# Editing a minibinder against a LAGLIDADG homing endonuclease

The binder covers the target's N-terminal strand, the face of the helix that follows it, and a neighboring loop. This surface mixes exposed backbone and hydrophobic patches with charged side chains. The target is a LAGLIDADG domain-containing homing endonuclease protein from the Microgenomates group, possibly just one domain of it.

Target sequence: MRTISRKDLSREKLGFFLAGFVEGEGSFNVSLRRKADYKVSWQVVMSFNVSQKDPTLLYLLQKELGCGIIKVRKIDNLYSYDTTNPKDIIQKVIPYFQKYPVISISKQKNFAIFCAIAQLMDKGEHRNLIGLRKIIELRETINEGKGRTRKYGIKDVFST

Starting 63-residue minibinder: MEFLVDDKIYDEFMRLYKEFKEAIKKGDKEKVDELAEALAKLNSEELAFLMGDVNYDYAKYLR

A model of the two together, with the target as the first chain:
């Protein structure tokens, strides 16, 4: 076993440290919820999520981003950080990881698509079927064989 | 703040990181991208300080 330590990180080094942490442990997600009372019957939910057994880095992430909620799953004491508020995603999460980017090809692609969907939602494109279809088509490319099992896809939204 | 890392995992990460820095020096973009992916896949919470150094070097390379 070997110890890796750092003291008194500069703002820039802290940003790249958190990008490194998110590189391995973070997820930029787009999910769908069925909402019968919405005009298009579907809600697009964007989420930035990190789960850890030790919440120390989750609290640091929350502090540095200035947003997000930390909760614990009692069955196995797994902590999760989640940001789903659209304003926080657009104004805090996205700008932070544009400044301190992830570097793997897969994570860069997923983040870029996450940002593209955020821009469409900021313009209100999710409130009509044409825009919703565009968003869902982008979403279909985020998870290239990795990540969470999806409950709904484009066929669930546009199937007759 | 500090992390404990298995010596074999640390040695493999540092080997890849050395190759990554050499690829940057040579301007071998394809190799840089390949090694960035490999380092990111090996990454874990315990390596986050080192991965942060990789991300910093990559960001400077792209500028």
């Amino acid at each position: 076993m070997r110890t890796i330590s750092r003291k008194d990180l500069s703002r820039e080094k802290l940003g790249f440290f958190l990008a490194g942490f998110v590189e391995g442990e973070g997820s930029f997600n787009v999910s769908l919820r069925r909402k019968a009372d919405y005009k298009v019957s579907w809600q697009v939910v964007m989420s930035f999520n990190v789960s850890q057994k030790d919440p120390t880095l989750l609290y640091l992430l929350q502090k540095e981003l200035g947003c997000g909620i930390i909760k614990v799953r009692k069955i196995d004491n797994l902590y999760s950080y989640d940001t789903t508020n659209p304003k926080d995603i657009i104004q805090k999460v996205i700008p932070y990881f544009q400044k301190y980017p992830v570097i793997s090809i897969s994570k860069q692609k997923n983040f870029a698509i996450f940002c593209a969907i955020a821009q469409l939602m900021d313009k209100g494109e999710h409130r009509n079927l044409i825009g919703l279809r565009k968003i869902i088509e982008l979403r279909e490319t985020i998870n290239e064989g990795k990540g969470r099992t999806r409950k709904y896809g484009i066929k669930d939204v546009f199937s007759t | 703040m500090e992390f404990l890392v298995d010596d074999k995992i640390y040695d493999e990460f540092m080997r890849l990181y050395k190759e990554f820095k050499e690829a940057i020096k040579k301007g071998d973009k394809e190799k840089v991208d390949e090694l960035a992916e490999a380092l990111a896949k090996l990454n874990s919470e315990e390596l986050a300080f080192l991965m942060g150094d990789v991300n910093y070097d990559y960001a400077k390379y792209l500028r």

The binder pairs a short strand with the target's strand and brings three helices to the surrounding surface. Every structure and binding effect here, however plausible, is computed rather than measured. A script chooses the edits, and each mutant is made from and compared with the current lead, initially the starting design.

## 1. Phe3His and Asp7Glu

With Phe3His and Asp7Glu in place, the binder is predicted to fall far behind the current lead. In the lead, Phe3 pairs its backbone with target Ile4 and rests against target Phe17 and Leu57. Asp7 forms a salt bridge with target Arg2 and hydrogen-bonds to the backbone of target Met1. The mutant cannot be placed reliably. A more polar ring or a longer acid could each unsettle this end of the interface.

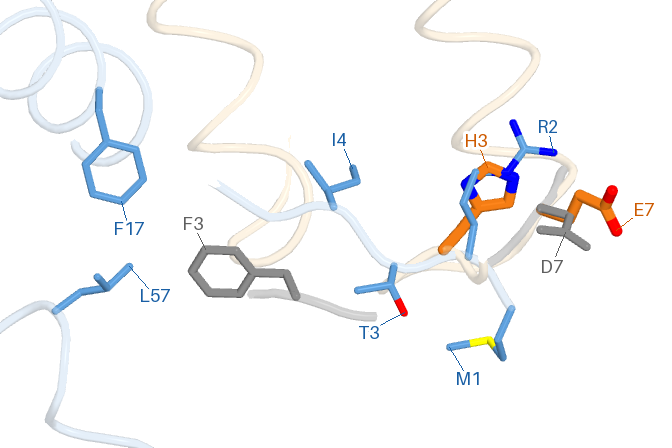
Phe3His and Asp7Glu laid onto the lead's pose near target Met1, Arg2, Ile4, Phe17 and Leu57, with old side chains gray, new ones orange and target residues blue. Each close-up shows one of several predicted models, with close polar atoms joined by dashes; a bond that most other predictions lack is treated as absent in the text.

## 2. Glu45Asn and Gly52Ile

I'd call Glu45Asn with Gly52Ile a predicted loss for binding. Glu45 touches target Gln52 and Leu57 and makes a backbone hydrogen bond to target Glu25, whereas Asn45 only hydrogen-bonds to target Gln52. Binder Gly52 hardly meets the target, while Ile52 reaches target Leu9, Lys13 and Phe17. However, binder Asp11 loses its salt bridge to target Arg2, and Phe3 leaves target Leu57. The added bulk may shift the binder out of position.

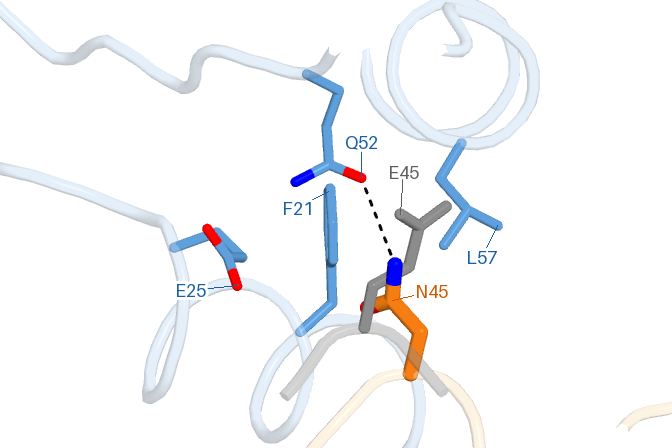
Glu45Asn beside target Phe21, Glu25, Gln52 and Leu57.

## 3. Leu4Lys and Ala48Ser

The modelled interaction between the target and the Leu4Lys, Ala48Ser mutant benefits. Lys4 gives up most of the contact Leu4 has with target Thr3, and Ser48 sits against target Phe17 and Phe21 just as alanine does. New hydrogen bonds appear elsewhere, from binder Asp7 to the backbone of target Arg2 and from binder Asn55 to target Glu23. The gain may therefore be indirect. Both edits enter the current lead.

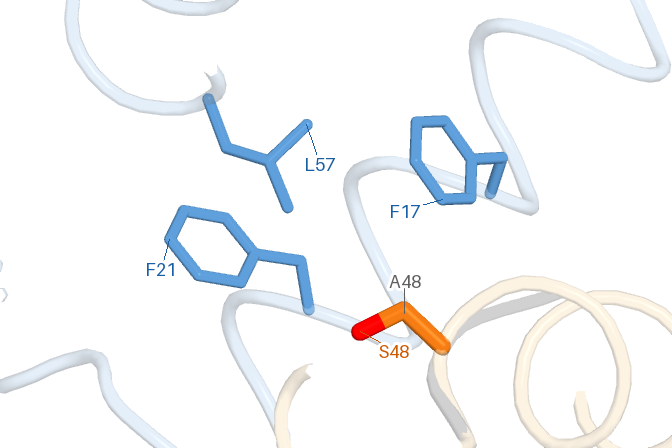
Ala48Ser beside target Phe17, Phe21 and Leu57.

## 4. Lys4Arg and Leu50Ala

My note on Lys4Arg with Leu50Ala is that the pair seems to hurt predicted binding. Arg4 reaches target Met1, which lysine only grazes. Ala50 loses the contact Leu50 makes with target Ile4, and binder Asp33 leaves target Ile105. Removing hydrophobic cover from the target's strand is a plausible cost. The lead stands.

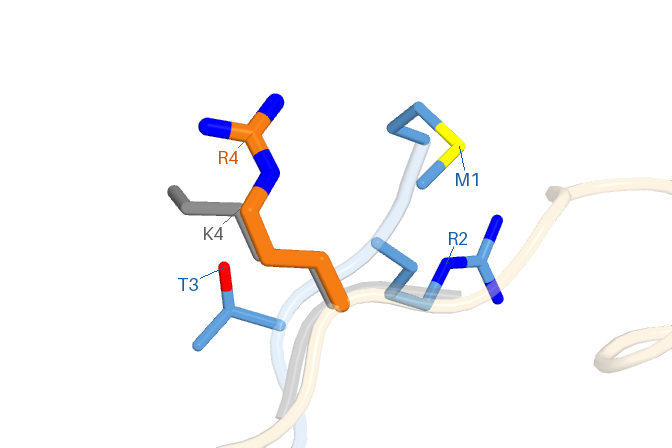
Lys4Arg beside target Met1, Arg2 and Thr3.

## 5. Glu2Tyr and Leu50Ala

Evaluated for their computed effect on binding, Glu2Tyr and Leu50Ala come out unfavorable. Tyr2 lies against target Thr3 and Ser5, as glutamate does. Ala50 again falls short of target Ile4, and binder Met1 loses its backbone pairing with target Arg6. Two setbacks sharing Leu50Ala suggest that the leucine matters, although neither isolates it.

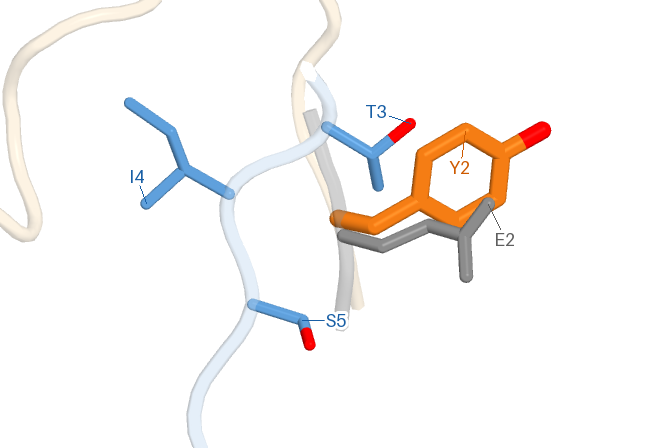
Glu2Tyr beside target Thr3, Ile4 and Ser5.

## 6. Asn43Lys and Met51Glu

My guess from the model is that Asn43Lys with Met51Glu weakens binding greatly. In the lead, Asn43 hydrogen-bonds to the backbone of target Gly20, and Met51 lies across target Gly20, Glu23 and Ile103. No dependable arrangement emerges for the mutant. Lysine may be too long to replace the amide, and Glu51 would push a negative charge into a snug site beside another acid.

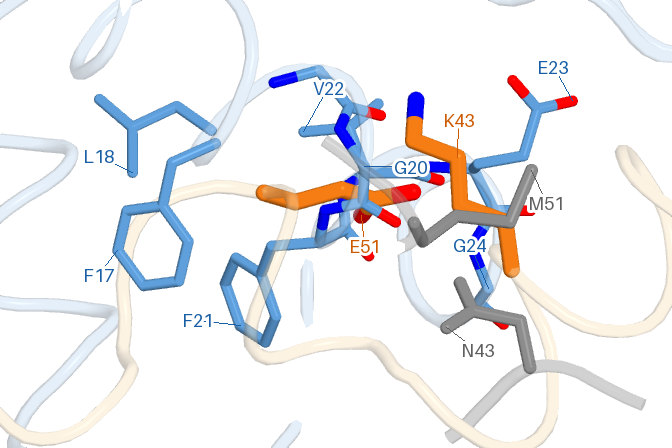
Asn43Lys and Met51Glu laid onto the lead's pose along the target helix from Phe17 to Gly24.

## 7. Glu45Lys and Ala59Val

With Glu45Lys and Ala59Val in place, the binder is expected to outperform the current lead. Lys45 keeps glutamate's contact with target Phe21 but drops target Leu57. A positive charge may suit the nearby target Glu25 and Asp54, though no salt bridge appears. Val59 retains alanine's contact with target Phe16 and extends to target Pro101, plausibly filling spare room. Binder Tyr58 also gains a hydrogen bond to target Gln108. Both edits are carried forward.

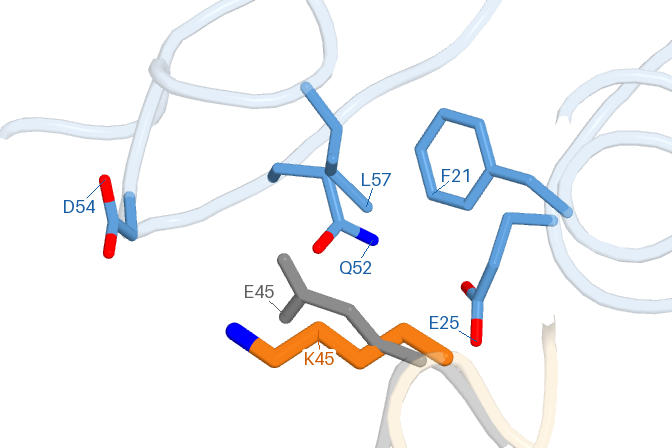
Glu45Lys beside target Phe21, Glu25, Gln52, Asp54 and Leu57.

## 8. Tyr10Phe and Tyr58Arg

I'd call Tyr10Phe with Tyr58Arg a heavy loss in predicted binding. Phe10 preserves tyrosine's contacts with target Arg2 and Ile4. Arg58 still touches target Ile103 but lacks the hydrogen bond to target Gln108, and binder Met51 and Asn55 both lose hold of target Glu23. The damage may center on position 58, although the missing hydroxyl at position 10 could contribute.

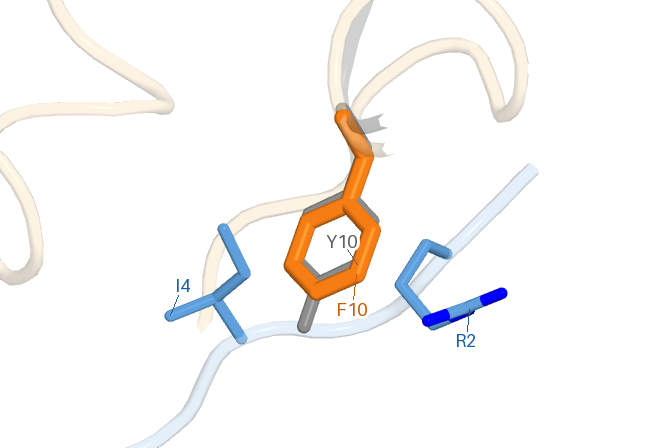
Tyr10Phe beside target Arg2 and Ile4.

## 9. Lys45Glu and Tyr58Glu

The predicted interaction between the target and the Lys45Glu, Tyr58Glu mutant suffers badly. The edits replace the lysine against target Phe21 and the ring against target Ile103, and the binder's placement becomes uncertain. Earlier leads tolerate Glu45, so suspicion falls more on exchanging Tyr58 for an acid, or on adding both negative charges together.

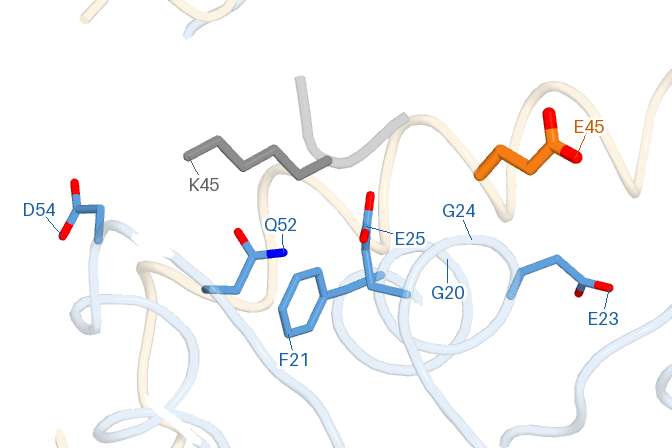
Lys45Glu laid onto the lead's pose near target Phe21, Glu23, Glu25, Gln52 and Asp54.

## 10. Ala36Ser and Lys45Asn

The note for Ala36Ser with Lys45Asn reads: seems to hurt binding in the model. Ser36 stays against target Ile103, and Asn45 keeps target Phe21 while adding a hydrogen bond to target Gln52. The contacts alone do not explain the decline. Losing the positive charge, or putting a hydroxyl against a hydrophobic side chain, may be responsible.

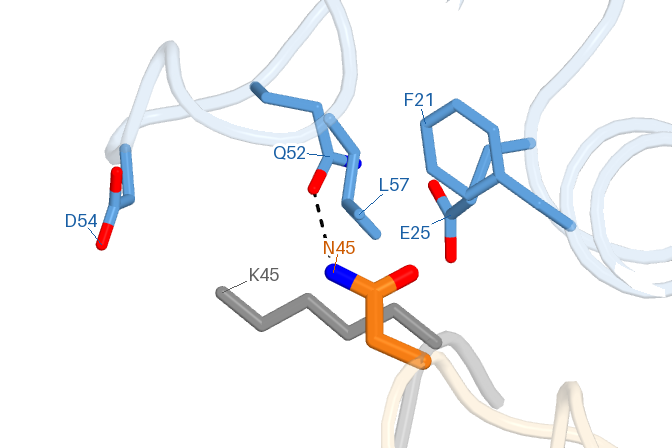
Lys45Asn beside target Phe21, Glu25, Gln52, Asp54 and Leu57.

## 11. Ala40Tyr and Arg63Glu

Ala40Tyr and Arg63Glu are assessed together, and the computed call is strongly unfavorable. Ala40 touches target Glu23, and Tyr40 spreads onto target Ile103 and Ser104 too. Meanwhile, binder Ala36, Lys45 and Phe49 lose target Ile103, Phe21 and Leu9, respectively, as if the ring were wedging the surfaces apart. Arg63 only brushes target Lys99, and Glu63 finds no lasting partner.

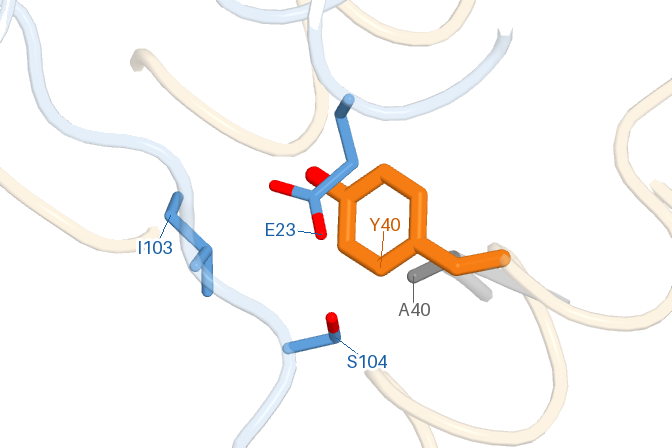
Ala40Tyr beside target Glu23, Ile103 and Ser104.

## 12. Asp7Leu and Val59Ser

Going by the prediction, my guess is that Asp7Leu with Val59Ser sharply weakens binding. The mutant has no trustworthy bound position. Leucine cannot reproduce the salt bridge from Asp7 to target Arg2, or its side-chain hydrogen bonding to the target's first residues. Serine offers target Phe16 and Pro101 less hydrophobic surface than valine. Either loss could matter.

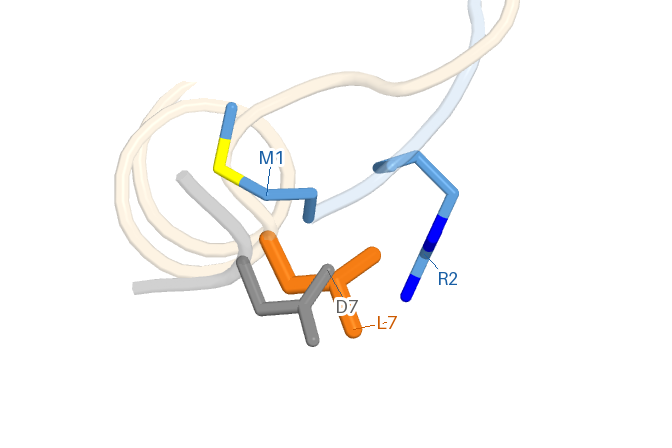
Asp7Leu laid onto the lead's pose near target Met1 and Arg2.

## 13. Phe3Ala and Tyr10Ser

With Phe3Ala and Tyr10Ser in place, the binder does far worse than the current lead in the prediction. The edits remove one ring from target Phe17 and Leu57 and another from target Arg2 and Ile4, and the model cannot settle on a complex. Alanine can still form backbone hydrogen bonds, so strand pairing probably needs support from large side chains.

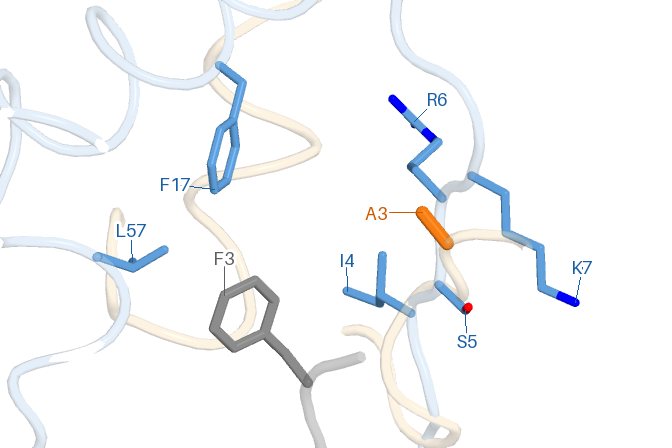
Phe3Ala laid onto the lead's pose near target Ile4, Arg6, Phe17 and Leu57.

## 14. Lys45Pro and Met51Leu

I'd call Lys45Pro with Met51Leu a major setback for modelled binding. Pro45 touches target Glu25 instead of Phe21. Leu51 keeps target Gly20 and Glu23 but misses Ile103, which the longer methionine reaches. Binder Asn43 also loses its hydrogen bond to target Gly20. Proline may distort the start of the binder's third helix, and branched leucine may fit less well.

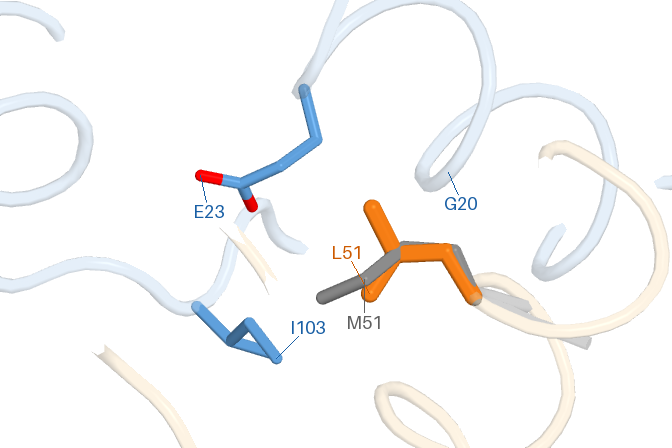
Met51Leu beside target Gly20, Glu23 and Ile103.

## 15. Glu37Asn and Tyr56Glu

The interaction between the target and the Glu37Asn, Tyr56Glu mutant is predicted to improve. Asn37 keeps glutamate's hydrogen bond to the backbone of target Ile105 and now nestles against that residue. Tyr56 rests on target Glu12 and Phe16. Glu56 retains the Phe16 contact and forms a salt bridge with target Lys13, at the price of a like charge near Glu12. The closer fit and new ion pair may outweigh that repulsion. Both edits join the current lead.

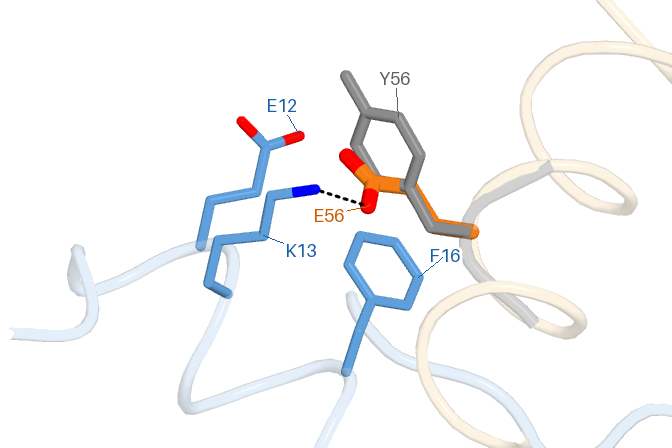
Tyr56Glu beside target Glu12, Lys13 and Phe16.

## 16. Asp6Glu and Phe49Trp

My note on Asp6Glu with Phe49Trp is that the pair seems not to matter for predicted binding. Either acid at position 6 merely skims target Met1. Trp49 covers target Ile4, Arg6, Leu9 and Phe17, like phenylalanine. Binder Asp53 gains a salt bridge to target Lys13, but binder Met1, Asp7 and residue 49 lose hydrogen bonds to the target's strand and N-terminus. These changes may cancel, and the lead is kept.

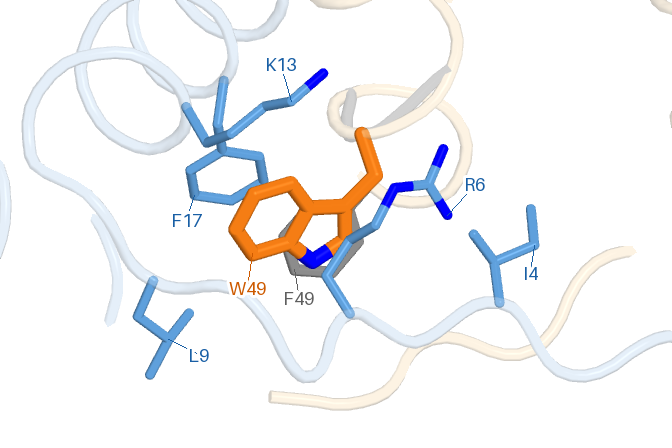
Phe49Trp beside target Ile4, Arg6, Leu9, Lys13 and Phe17.

## 17. Glu2Leu and Ala36Gln

Judged on expected binding, Glu2Leu with Ala36Gln is unfavorable. Leu2 touches target Thr3 and Ser5, and Gln36 touches target Ile103, just as their predecessors do. These unchanged contacts leave the decline unexplained, and neither edit is kept.

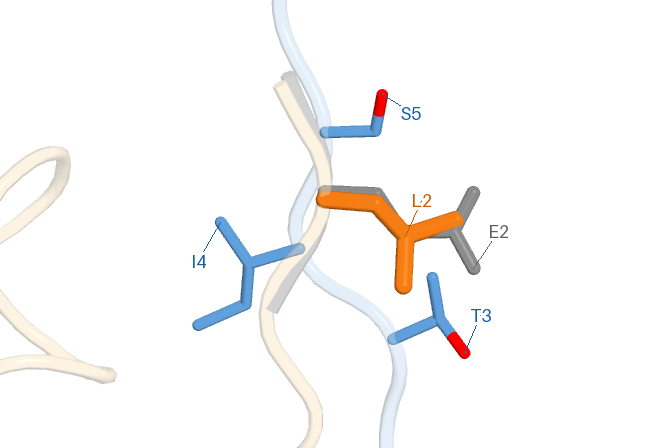
Glu2Leu beside target Thr3, Ile4 and Ser5.

## The resulting design

The best design overall is mutant 15, carrying Leu4Lys, Glu37Asn, Glu45Lys, Ala48Ser, Tyr56Glu and Ala59Val. It is predicted to bind far better than the starting design, with a confidently modelled interface.

Final sequence: MEFKVDDKIYDEFMRLYKEFKEAIKKGDKEKVDELANALAKLNSKELSFLMGDVNEDYVKYLR

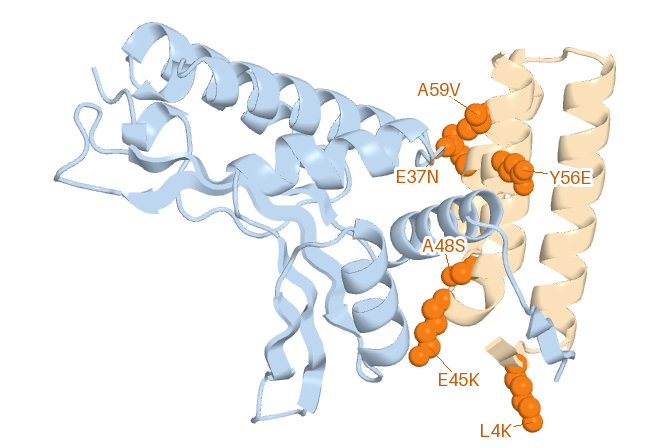
The final complex, with the target pale blue, the binder pale orange and side chains that differ from the start as orange spheres.

## What this target wants

Because the edits come in pairs, individual preferences remain inferences. Along the target's N-terminal strand, the predictions favor backbone pairing through binder Met1, Phe3 and Val5, supported by large hydrophobic side chains. Binder Phe3 and Phe49 cover target Phe17, while Tyr10 and Leu50 cover target Ile4. Tryptophan appears tolerated at binder position 49. Acids at binder positions 7 and 11 meet target Arg2, with aspartate preferred at 7.

Along the target's helix, the predictions favor binder Asn43 and Met51 over target Gly20, and Lys45 and a small Ser48 beside target Phe21. Binder Glu56 pairs with target Lys13, and Val59 spans target Phe16 and Pro101. Around target Ile103 and Ile105, they favor alanine at binder position 36, short amides at 37 and 55, and tyrosine at 58.

The changes to avoid, on these predictions, are bulk at binder positions 40 and 52, proline at 45, charge at 51 or 58, and trimming the side chains at 3, 10 or 50. Extra contacts at an edited residue are a poor guide when established contacts elsewhere give way.